The target, a phage-related protein from an unclassified Wolbachia: MLSQKDIILCRKDFGFFAFQGMLRVFNIKLNLKREDGSKNYLWVLFNSINRLVFEKAHNQWWNMPPHCAKTTLGFIFHVAFAFGNNPRAKFMYITHQRDLMREKINELHMVLESPFYRQVFPNVKVVGRRSTRVIKTKEDGFVNGFSISGHVTGPWSWR

The starting binder, an 89-residue miniprotein: EDDDNFINVIFPDPGGKLKVFRIKNKEDMKYFLNAFYKDIVESFKKLGLHFKSKKIFKIMMKIKKFIKKVLFDKDFPGDDFDDDDDDDD

Backbone model:
């Protein structure tokens, strides 16, 4: 159980929400520091998502290494945080492979169904049949997965 | 009614980039579709893959139709949109 102070911080700041969510839902403790103790580049992502959710920021591009939880933070926790702050938020998630799309949508379900998320954003209700493609809120917010499968051939196919 | 009628498109590509597009109107949609097309073509060039233009066009039209229904018809086209028999492995 999160303290009331921690719940308030999760609602107001994406970085705190994502750190707690990664730990409590996926049992992963994010490393937020470089070797010298300074903030790492995850803080650029955190600030960008805060601006997207709170400040109506426009198009964002995150050029980050492939192994730094970019999709989990930039899609899964981003959408979860946005739903918490506006349950009518609308998302389309486009990826190259159907299996990847399904995996990420399923992970988003895990976050939205978690005791952690219910404690932080009890106002968000997922409705309808559980789907590996679509998640819809009671307030008609949604995320709809879309794959570009079958358009990449050879050893780099992302089926 | 305010300026909250928009859709966010999250597009991770295999090169490790992640892009978020906020689409409120037809101009935003045209900007997104052009950027999406360029990213797909560039990714396939880097991988030395041939990509059929008809398939790319079909995908872009499906995405465009979905976005238009959400923004202008205030509709959720989810179940109807994802029925794509051309999505074979």
């Amino acid at each position: 159980m999160l303290s009331q102070k921690d719940i308030i911080l999760c609602r107001k700041d994406f970085g705190f929400f994502a750190f707690q969510g990664m730990l409590r839902v996926f049992n992963i403790k994010l490393n937020l520091k470089r070797e010298d103790g300074s903030k790492n580049y995850l803080w650029v992502l955190f600030n960008s998502i805060n601006r997207l959710v709170f400040e109506k920021a426009h198009n964002q591009w995150w050029n980050m290494p492939p192994h730094c939880a970019k999709t989990t933070l930039g899609f899964i926790f981003h959408v979860a945080f946005a739903f918490g702050n506006n349950p009518r938020a609308k998302f389309m998630y486009i990826t190259h492979q159907r299996d990847l799309m399904r995996e990420k949508i399923n992970e988003l379900h895990m976050v939205l169904e978690s005791p952690f998320y219910r404690q932080v954003f009890p106002n968000v209700k997922v409705v309808g049949r559980r789907s590996t493609r679509v998640i819809k809120t009671k307030e008609d917010g949604f995320v709809n997965g879309f794959s570009i499968s079958g358009h990449v051939t050879g050893p780099w196919s992302w089926r | 009614e305010d300026d909250d009628n928009f859709i966010n498109v999250i597009f991770p590509d295999p090169g490790g980039k992640l892009k978020v597009f906020r689409i409120k109107n037809k101009e935003d949609m045209k900007y997104f579709l052009n950027a999406f097309y360029k990213d797909i073509v560039e990714s396939f060039k880097k991988l030395g893959l041939h990509f059929k233009s008809k398939k790319i066009f079909k995908i872009m039209m499906k995405i465009k139709k979905f976005i238009k229904k959400v923004l202008f018809d205030k509709d959720f086209p989810g179940d109807d949109f994802d029925d794509d028999d051309d999505d074979d492995d």

The site centres on two target strands. The binder's first strand pairs with the one running from Lys90 to Ile94, and its second with Gln60 to Trp62. Binder helices cover target Met92, Ile94, Phe142, Phe146 and Ile148, and an acidic tail passes target Arg133 and Lys136.

All structures and binding changes here are computed by a model, and none is measured. Each round makes swaps in the incumbent, the best binder so far.

Round 1. How do p.Lys17Asn, p.Pro77Asp and p.Gly78Pro alter the binder's recognition of the target?

Prediction: Recognition improves. On the second strand, Lys17 only rests against target Asn63, whereas Asn17 hydrogen-bonds to Asn63, Lys70 and the Met64 backbone. In the tail, Asp77 forms a new salt bridge with target Lys136, and Pro78 packs on target Val134, Lys136 and Phe142. Charge pairing and a stiffer loop may help, though no swap is tested alone. All three carry forward.

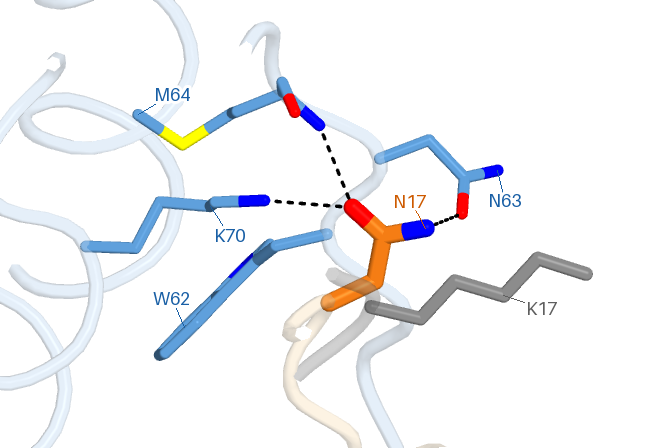
The p.Lys17Asn swap, old side chain gray and new orange, with target Trp62, Asn63, Met64 and Lys70 in blue. Throughout, dashed lines are the polar contacts of just the one model drawn; the text follows the consensus of the predictions, so the two can differ.

Round 2. With p.Phe6Thr, p.Ile7Leu, p.Pro12Gln and p.Lys52Asp, is the binder expected to be tighter or looser than the incumbent?

Prediction: Tighter. Pro12, on the first strand, lies against target Thr95 and has no backbone NH to donate. Gln12 pairs with the target Ile94 backbone and hydrogen-bonds to Thr71 and Tyr93, so extended strand pairing is a plausible cause. Contacts at binder positions 6 and 7 are unchanged, and 52 stays off the interface. All four swaps join the incumbent.

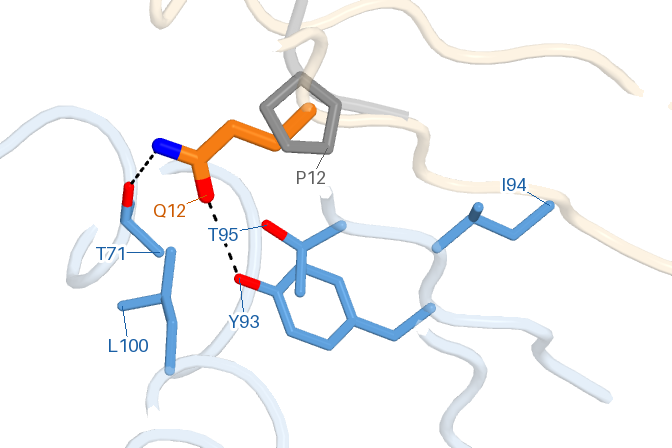
The p.Pro12Gln swap with target Thr71, Tyr93, Ile94 and Thr95.

Round 3. Do p.Lys26Glu, p.Ile40Met and p.Lys69Leu weaken the modelled interaction?

Prediction: No, it is essentially unaffected. In the first helix, Met40 covers target Ile148 as isoleucine does, one hydrophobic group replacing another. Helix positions 26 and 69 make no lasting target contact either way. The incumbent stays.

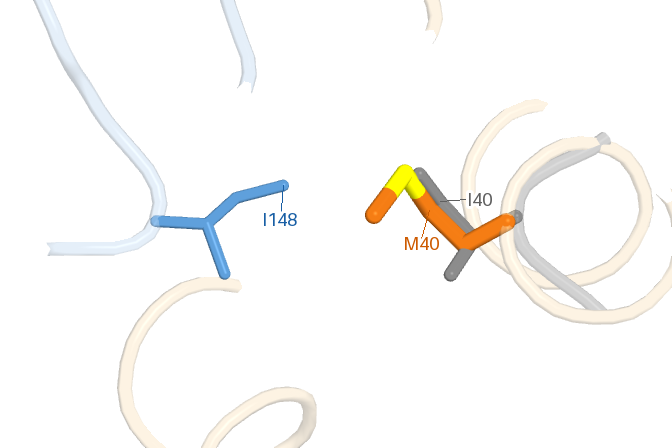
The p.Ile40Met swap beside target Ile148.

Round 4. Do p.Asn17Asp, p.Phe66Tyr and p.Asp83Leu favour or disfavour binding?

Prediction: They do neither, so the incumbent stands. Asp17 forms a salt bridge with target Lys70. In the second helix, Tyr66 gains a hydrogen bond to target Asn144 but loses phenylalanine's packing on Phe142 and Phe146. In the tail, Leu83 trades a salt bridge with target Arg133 for packing on Phe146. Gains and losses may cancel.

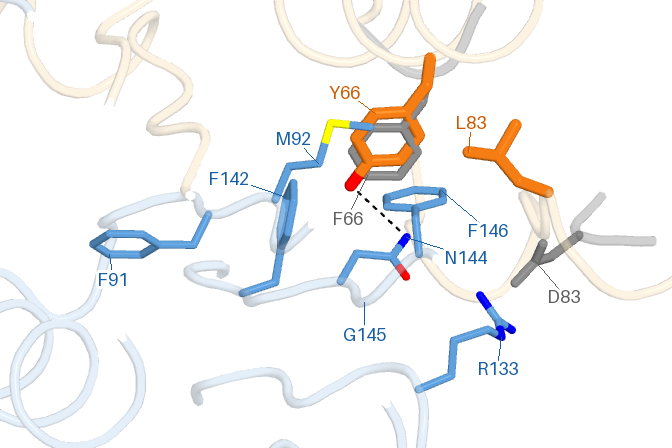
The p.Phe66Tyr and p.Asp83Leu swaps with target Met92, Arg133, Phe142, Asn144 and Phe146.

Round 5. Claim: the variant with p.Ile10Tyr, p.Asn17Thr and p.Phe66Trp is predicted to bind about as well as the incumbent. True or false?

Prediction: False; it binds worse and is dropped. Tyr10 keeps isoleucine's contacts with target Phe75, His78, Phe91 and Tyr93, reaches Val79 and hydrogen-bonds to His78. Trp66 adds a hydrogen bond to target Asn144, and Thr17 still touches Asn63. However, binder Leu7, Val9 and Val20 each lose packing, suggesting that the larger rings may unsettle the strands.

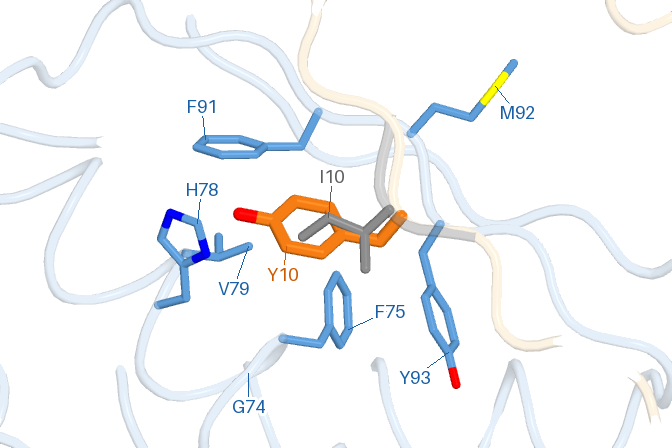
The p.Ile10Tyr swap among target Phe75, His78, Val79, Phe91 and Tyr93.

Round 6. What do p.Asn8Ile, p.Pro14Ile, p.Lys19Ser and p.Asp83Leu do to recognition?

Prediction: Recognition is unchanged, and the incumbent remains. Ile8 loses asparagine's side-chain bond to the target Lys90 backbone but keeps the strand pairing, which probably matters more. Loop residue Ile14 adds a backbone bond to target His96, Ser19 largely withdraws from Trp61, and Leu83 again exchanges Arg133 for Phe146.

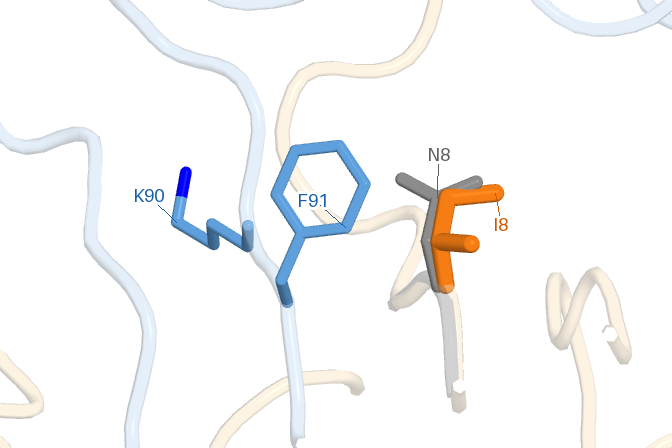
The p.Asn8Ile swap beside target Lys90 and Phe91.

Round 7. Do p.Phe11Thr, p.Phe21Asn and p.Asp87Glu make a tighter or a looser binder in the model?

Prediction: Neither; affinity matches the incumbent, which stays. Thr11 keeps target Ile94 but falls short of Ile148, and Asn21 meets target Asn59 as phenylalanine does. Neither strand position appears to need a ring. Glu87, in the tail, gives up only a faint touch on target Arg98.

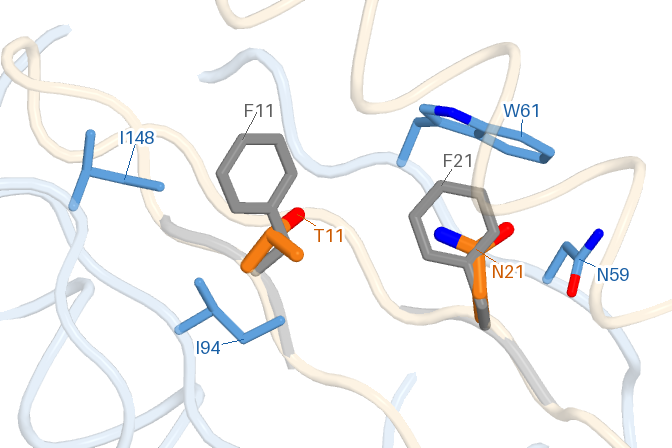
The p.Phe11Thr and p.Phe21Asn swaps with target Asn59, Trp61, Ile94 and Ile148.

Round 8. Is the modelled interaction weakened by p.Asp4Glu, p.Phe36Leu, p.Asp85Ala and p.Asp88Thr?

Prediction: No, it is much the same, and no swap is kept. Near the amino terminus, Glu4 loses the salt bridge to target Arg88 but retains a backbone bond to Lys90. Leu36, in the first helix, leaves target Ile148 and only brushes Ile94. Tail positions 85 and 88 have little or no contact to lose.

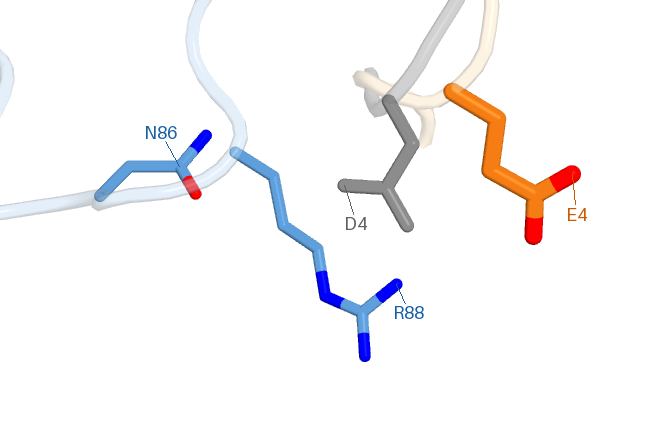
The p.Asp4Glu swap near target Asn86 and Arg88.

Round 9. Is binding favoured or disfavoured by p.Phe11Leu, p.Phe21Asn and p.Phe36Leu?

Prediction: Neither, and the incumbent holds. Leu11 reaches target Ile94 but not Ile148, Leu36 leaves both, and Asn21 now hydrogen-bonds to target Asn59. Removing both rings from the Ile94 and Ile148 patch is tolerated, perhaps because other hydrophobic binder residues also cover it.

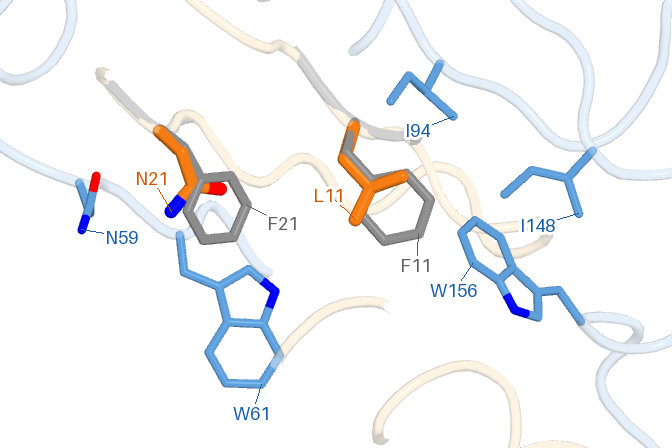
The p.Phe11Leu and p.Phe21Asn swaps with target Asn59, Trp61, Ile94 and Ile148.

Round 10. Claim: p.Leu7Ser, p.Phe36Tyr, p.Ile59Val and p.Phe66Leu leave predicted binding about equal to the incumbent's. True or false?

Prediction: False; the variant binds worse and is set aside. Small, polar Ser7 gives up most of leucine's packing along target Lys90 to Met92, a possible cause. Tyr36 loses target Ile148, while Val59 in the second helix adds Phe146. Leu66 keeps all of phenylalanine's partners, so contacts do not explain any cost there.

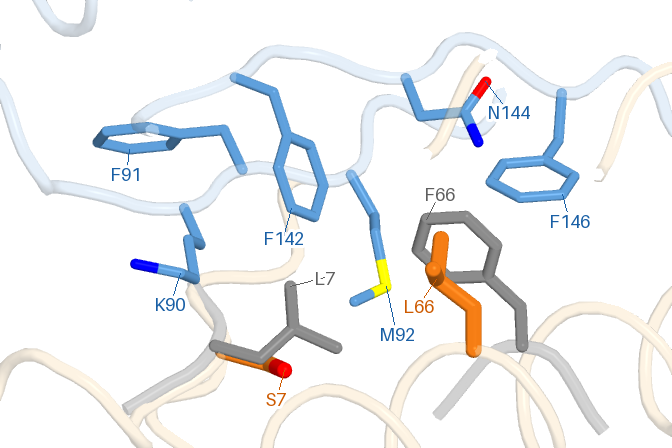
The p.Phe66Leu and p.Leu7Ser swaps with target Lys90, Phe91, Met92, Phe142, Asn144 and Phe146.

Round 11. How does recognition respond to p.Asp3Glu, p.Leu7Phe, p.Arg22Ile and p.Asp88Glu?

Prediction: It is unchanged, as is the incumbent. Phe7 preserves leucine's packing, consistent with a preference for hydrophobic bulk there. On the second strand, Ile22 trades arginine's hydrogen bond to the target Leu52 backbone for packing on Leu52, Ala57 and His58. Glu3 loses the salt bridge to target Lys56, and position 88 remains free.

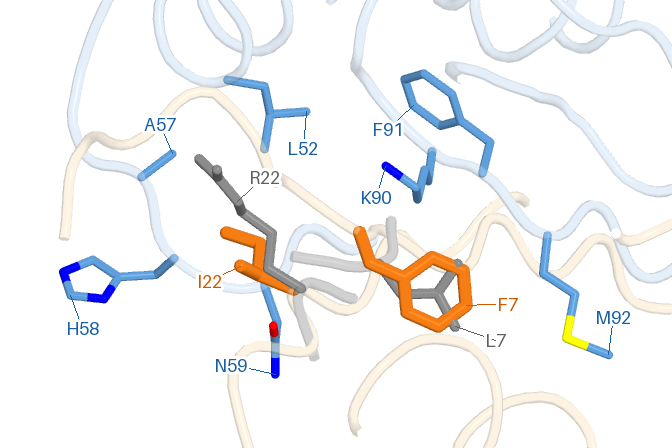
The p.Arg22Ile and p.Leu7Phe swaps with target Leu52, Ala57, His58 and Lys90 to Met92.

Round 12. Against the incumbent, is modelled binding tighter or looser with p.Gln12Glu, p.Met60Leu, p.Asp79Glu and p.Asp83Ile?

Prediction: Neither, so the swaps are left behind. Glu12, similar in shape to glutamine, reproduces its hydrogen bonds. Glu79 touches target Lys136 without the salt bridge. Ile83 packs on target Arg133 and Phe146, while binder Asp84 takes over the charge pairing with Arg133. Helix position 60 stays clear of the target.

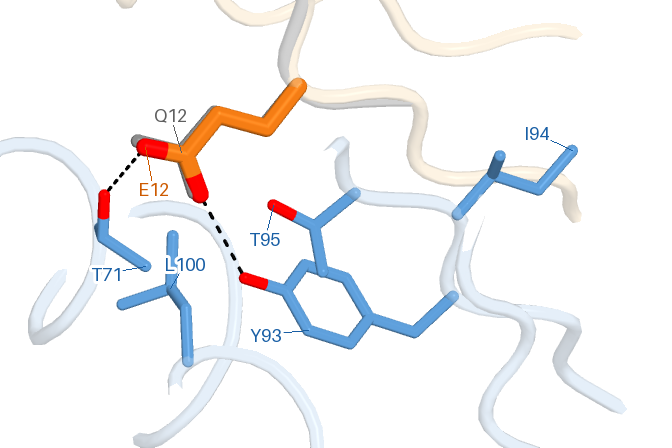
The p.Gln12Glu swap with target Thr71, Tyr93 and Ile94.

Round 13. Do p.Asn8Trp, p.Asn17Met and p.Leu18Trp weaken the predicted interaction?

Prediction: No, it is essentially unaffected, and the incumbent continues. Trp8 keeps the strand pairing, and Met17 extends from target Asn63 to Met64 and Pro65. Trp18 shifts its backbone pairing from target Trp62 to Met64 and spreads onto Thr71, Phe75 and Tyr93. This region seems to accept bulk without rewarding it.

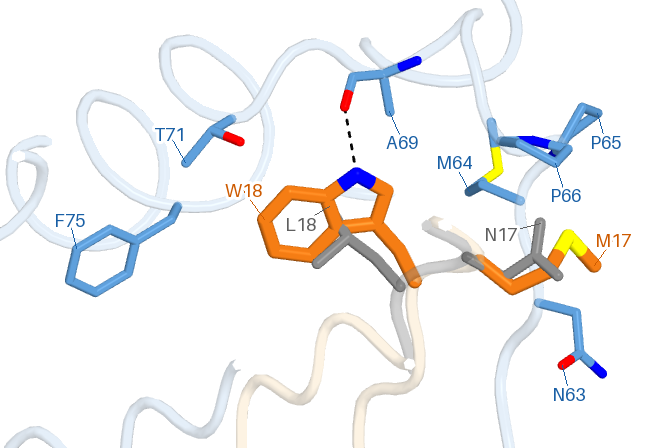
The p.Leu18Trp and p.Asn17Met swaps with target Asn63, Met64, Pro65, Thr71 and Phe75.

Round 14. Do p.Asp4Ser, p.Phe21Tyr and p.Phe66Ile work for or against binding?

Prediction: They disfavour binding and are discarded. Ile66 keeps target Met92 and Phe146 but loses Phe142 and Asn144, as a shorter, branched side chain might. Ser4 loses target Arg88, and Tyr21 still meets Asn59. Since other rounds tolerate losing Arg88 and changing position 21, position 66 is the likeliest cause.

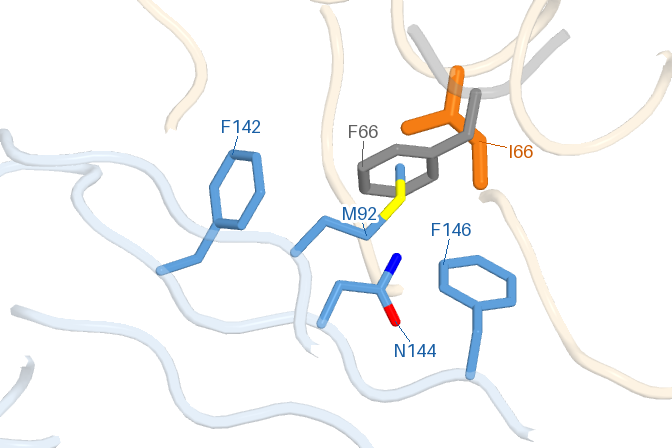
The p.Phe66Ile swap among target Met92, Phe142, Asn144 and Phe146.

Round 15. Claim: the incumbent and the variant with p.Asp4Gly, p.Phe11Ser and p.Asp79Thr bind about equally in the model. True or false?

Prediction: True, and the incumbent is retained. Gly4 leaves the target, Ser11 only grazes target Ile94, and Thr79 replaces the salt bridge to target Lys136 with packing on Val134 and Lys136. Exposed charge pairs compete with water, which may be why these seem dispensable.

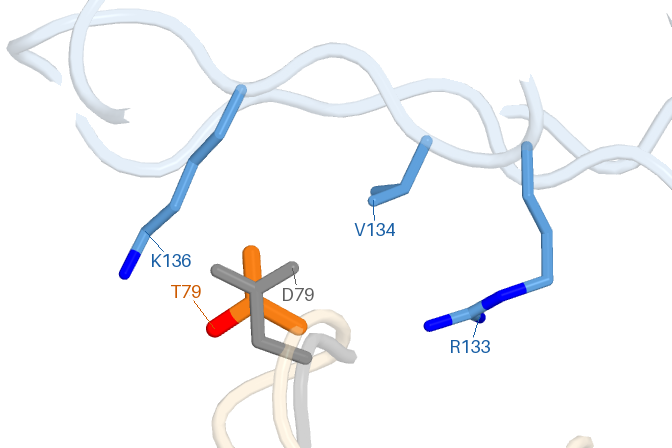
The p.Asp79Thr swap near target Arg133, Val134 and Lys136.

Round 16. How do p.Asp3Gly, p.Gln12Tyr, p.Leu18Ser and p.Lys19His alter recognition?

Prediction: Recognition is unchanged, so the incumbent stays. Tyr12 keeps the backbone pairing with target Ile94 and spreads over Lys70, Thr71, Phe75 and Tyr93. This may offset Ser18, which loses target Trp62 and Gly74. His19 rests on target Trp61 as lysine does, and Gly3 releases Lys56.

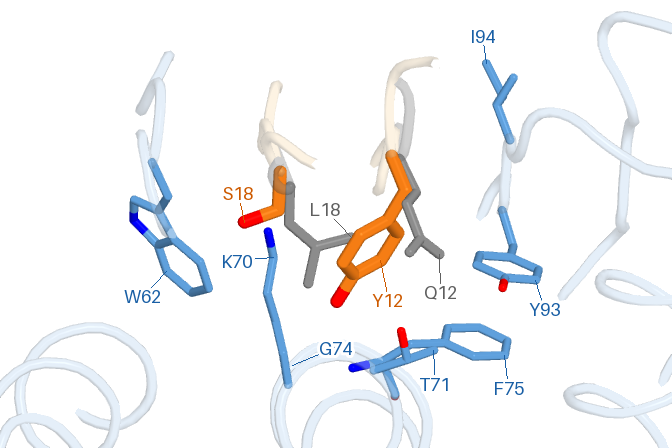
The p.Gln12Tyr and p.Leu18Ser swaps with target Trp62, Lys70, Thr71, Phe75 and Tyr93.

Round 17. Is the variant with p.Asn17Asp, p.Lys19Arg and p.Asp79Glu expected to bind more tightly or more loosely than the incumbent?

Prediction: Neither, and it is not adopted. Asp17 again pairs with target Lys70, Arg19 adds a hydrogen bond to target Asn63, and Glu79 again loses the salt bridge to Lys136. Rearranging these polar contacts brings no net gain.

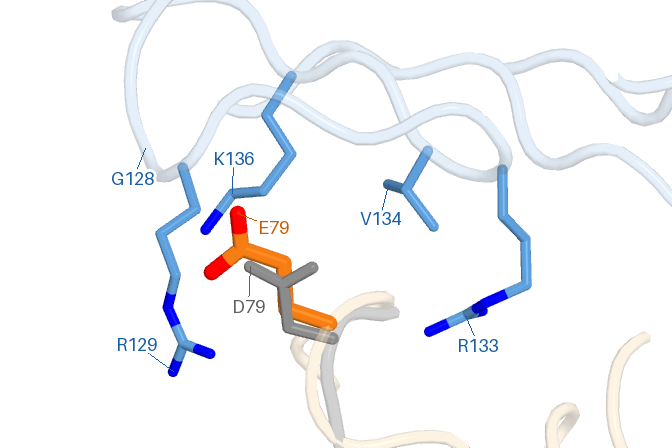
The p.Asp79Glu swap near target Arg133, Val134 and Lys136.

Round 18. Do p.Ile10Ala, p.Arg22Ala, p.Ile67Glu and p.Asp85His weaken the modelled interaction?

Prediction: Yes, they weaken it, and they are rejected. Ala10 keeps its backbone pairing but loses target His78, Phe91 and Tyr93, probably leaving a cavity. Ala22 touches only target His58, and binder Leu18 unpairs from target Trp62. Charged Glu67, in the second helix, abandons hydrophobic target Met92, while His85 loses a marginal contact with Arg98. Several losses could share the blame.

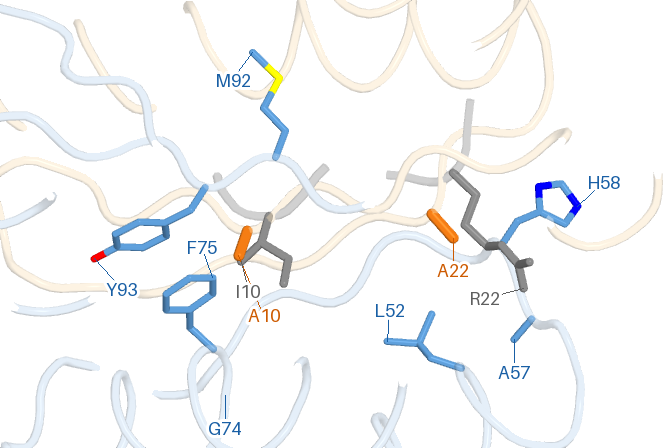
The p.Ile10Ala and p.Arg22Ala swaps with target Leu52, Ala57, His58, Phe75, Met92 and Tyr93.

The best design overall comes from round 2, carries the swaps of the first two rounds, and is predicted to bind better than the start: EDDDNTLNVIFQDPGGNLKVFRIKNKEDMKYFLNAFYKDIVESFKKLGLHFDSKKIFKIMMKIKKFIKKVLFDKDFDPDDFDDDDDDDD

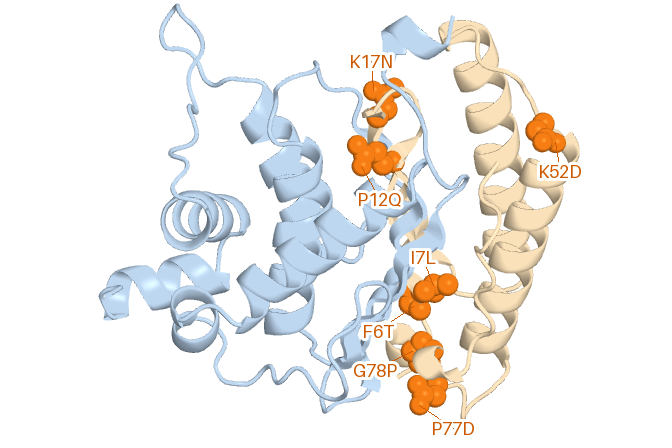
The final complex, target pale blue and binder pale orange, with side chains that differ from the start as orange spheres.

For this target, the predictions favour a binder whose strands pair with target Lys90 to Ile94 and Gln60 to Trp62. Binder position 12 appears to need a backbone NH, which glutamine, glutamate and tyrosine all supply. The preferred packing uses isoleucine at 10, a sizeable hydrophobic residue at 7, phenylalanine or tyrosine at 66, and probably a hydrophobic residue at 67. Asn17, Asp77 and Pro78 are favoured as a group, the last two facing target Lys136. Binder positions 8, 11, 18, 19 and 21 accept varied side chains, as do the acidic termini.

Because swaps always come in groups, the cautions are inferences. The predictions argue against proline at binder position 12, alanine or tyrosine at 10, serine at 7, tryptophan, leucine or isoleucine at 66, and glutamate at 67.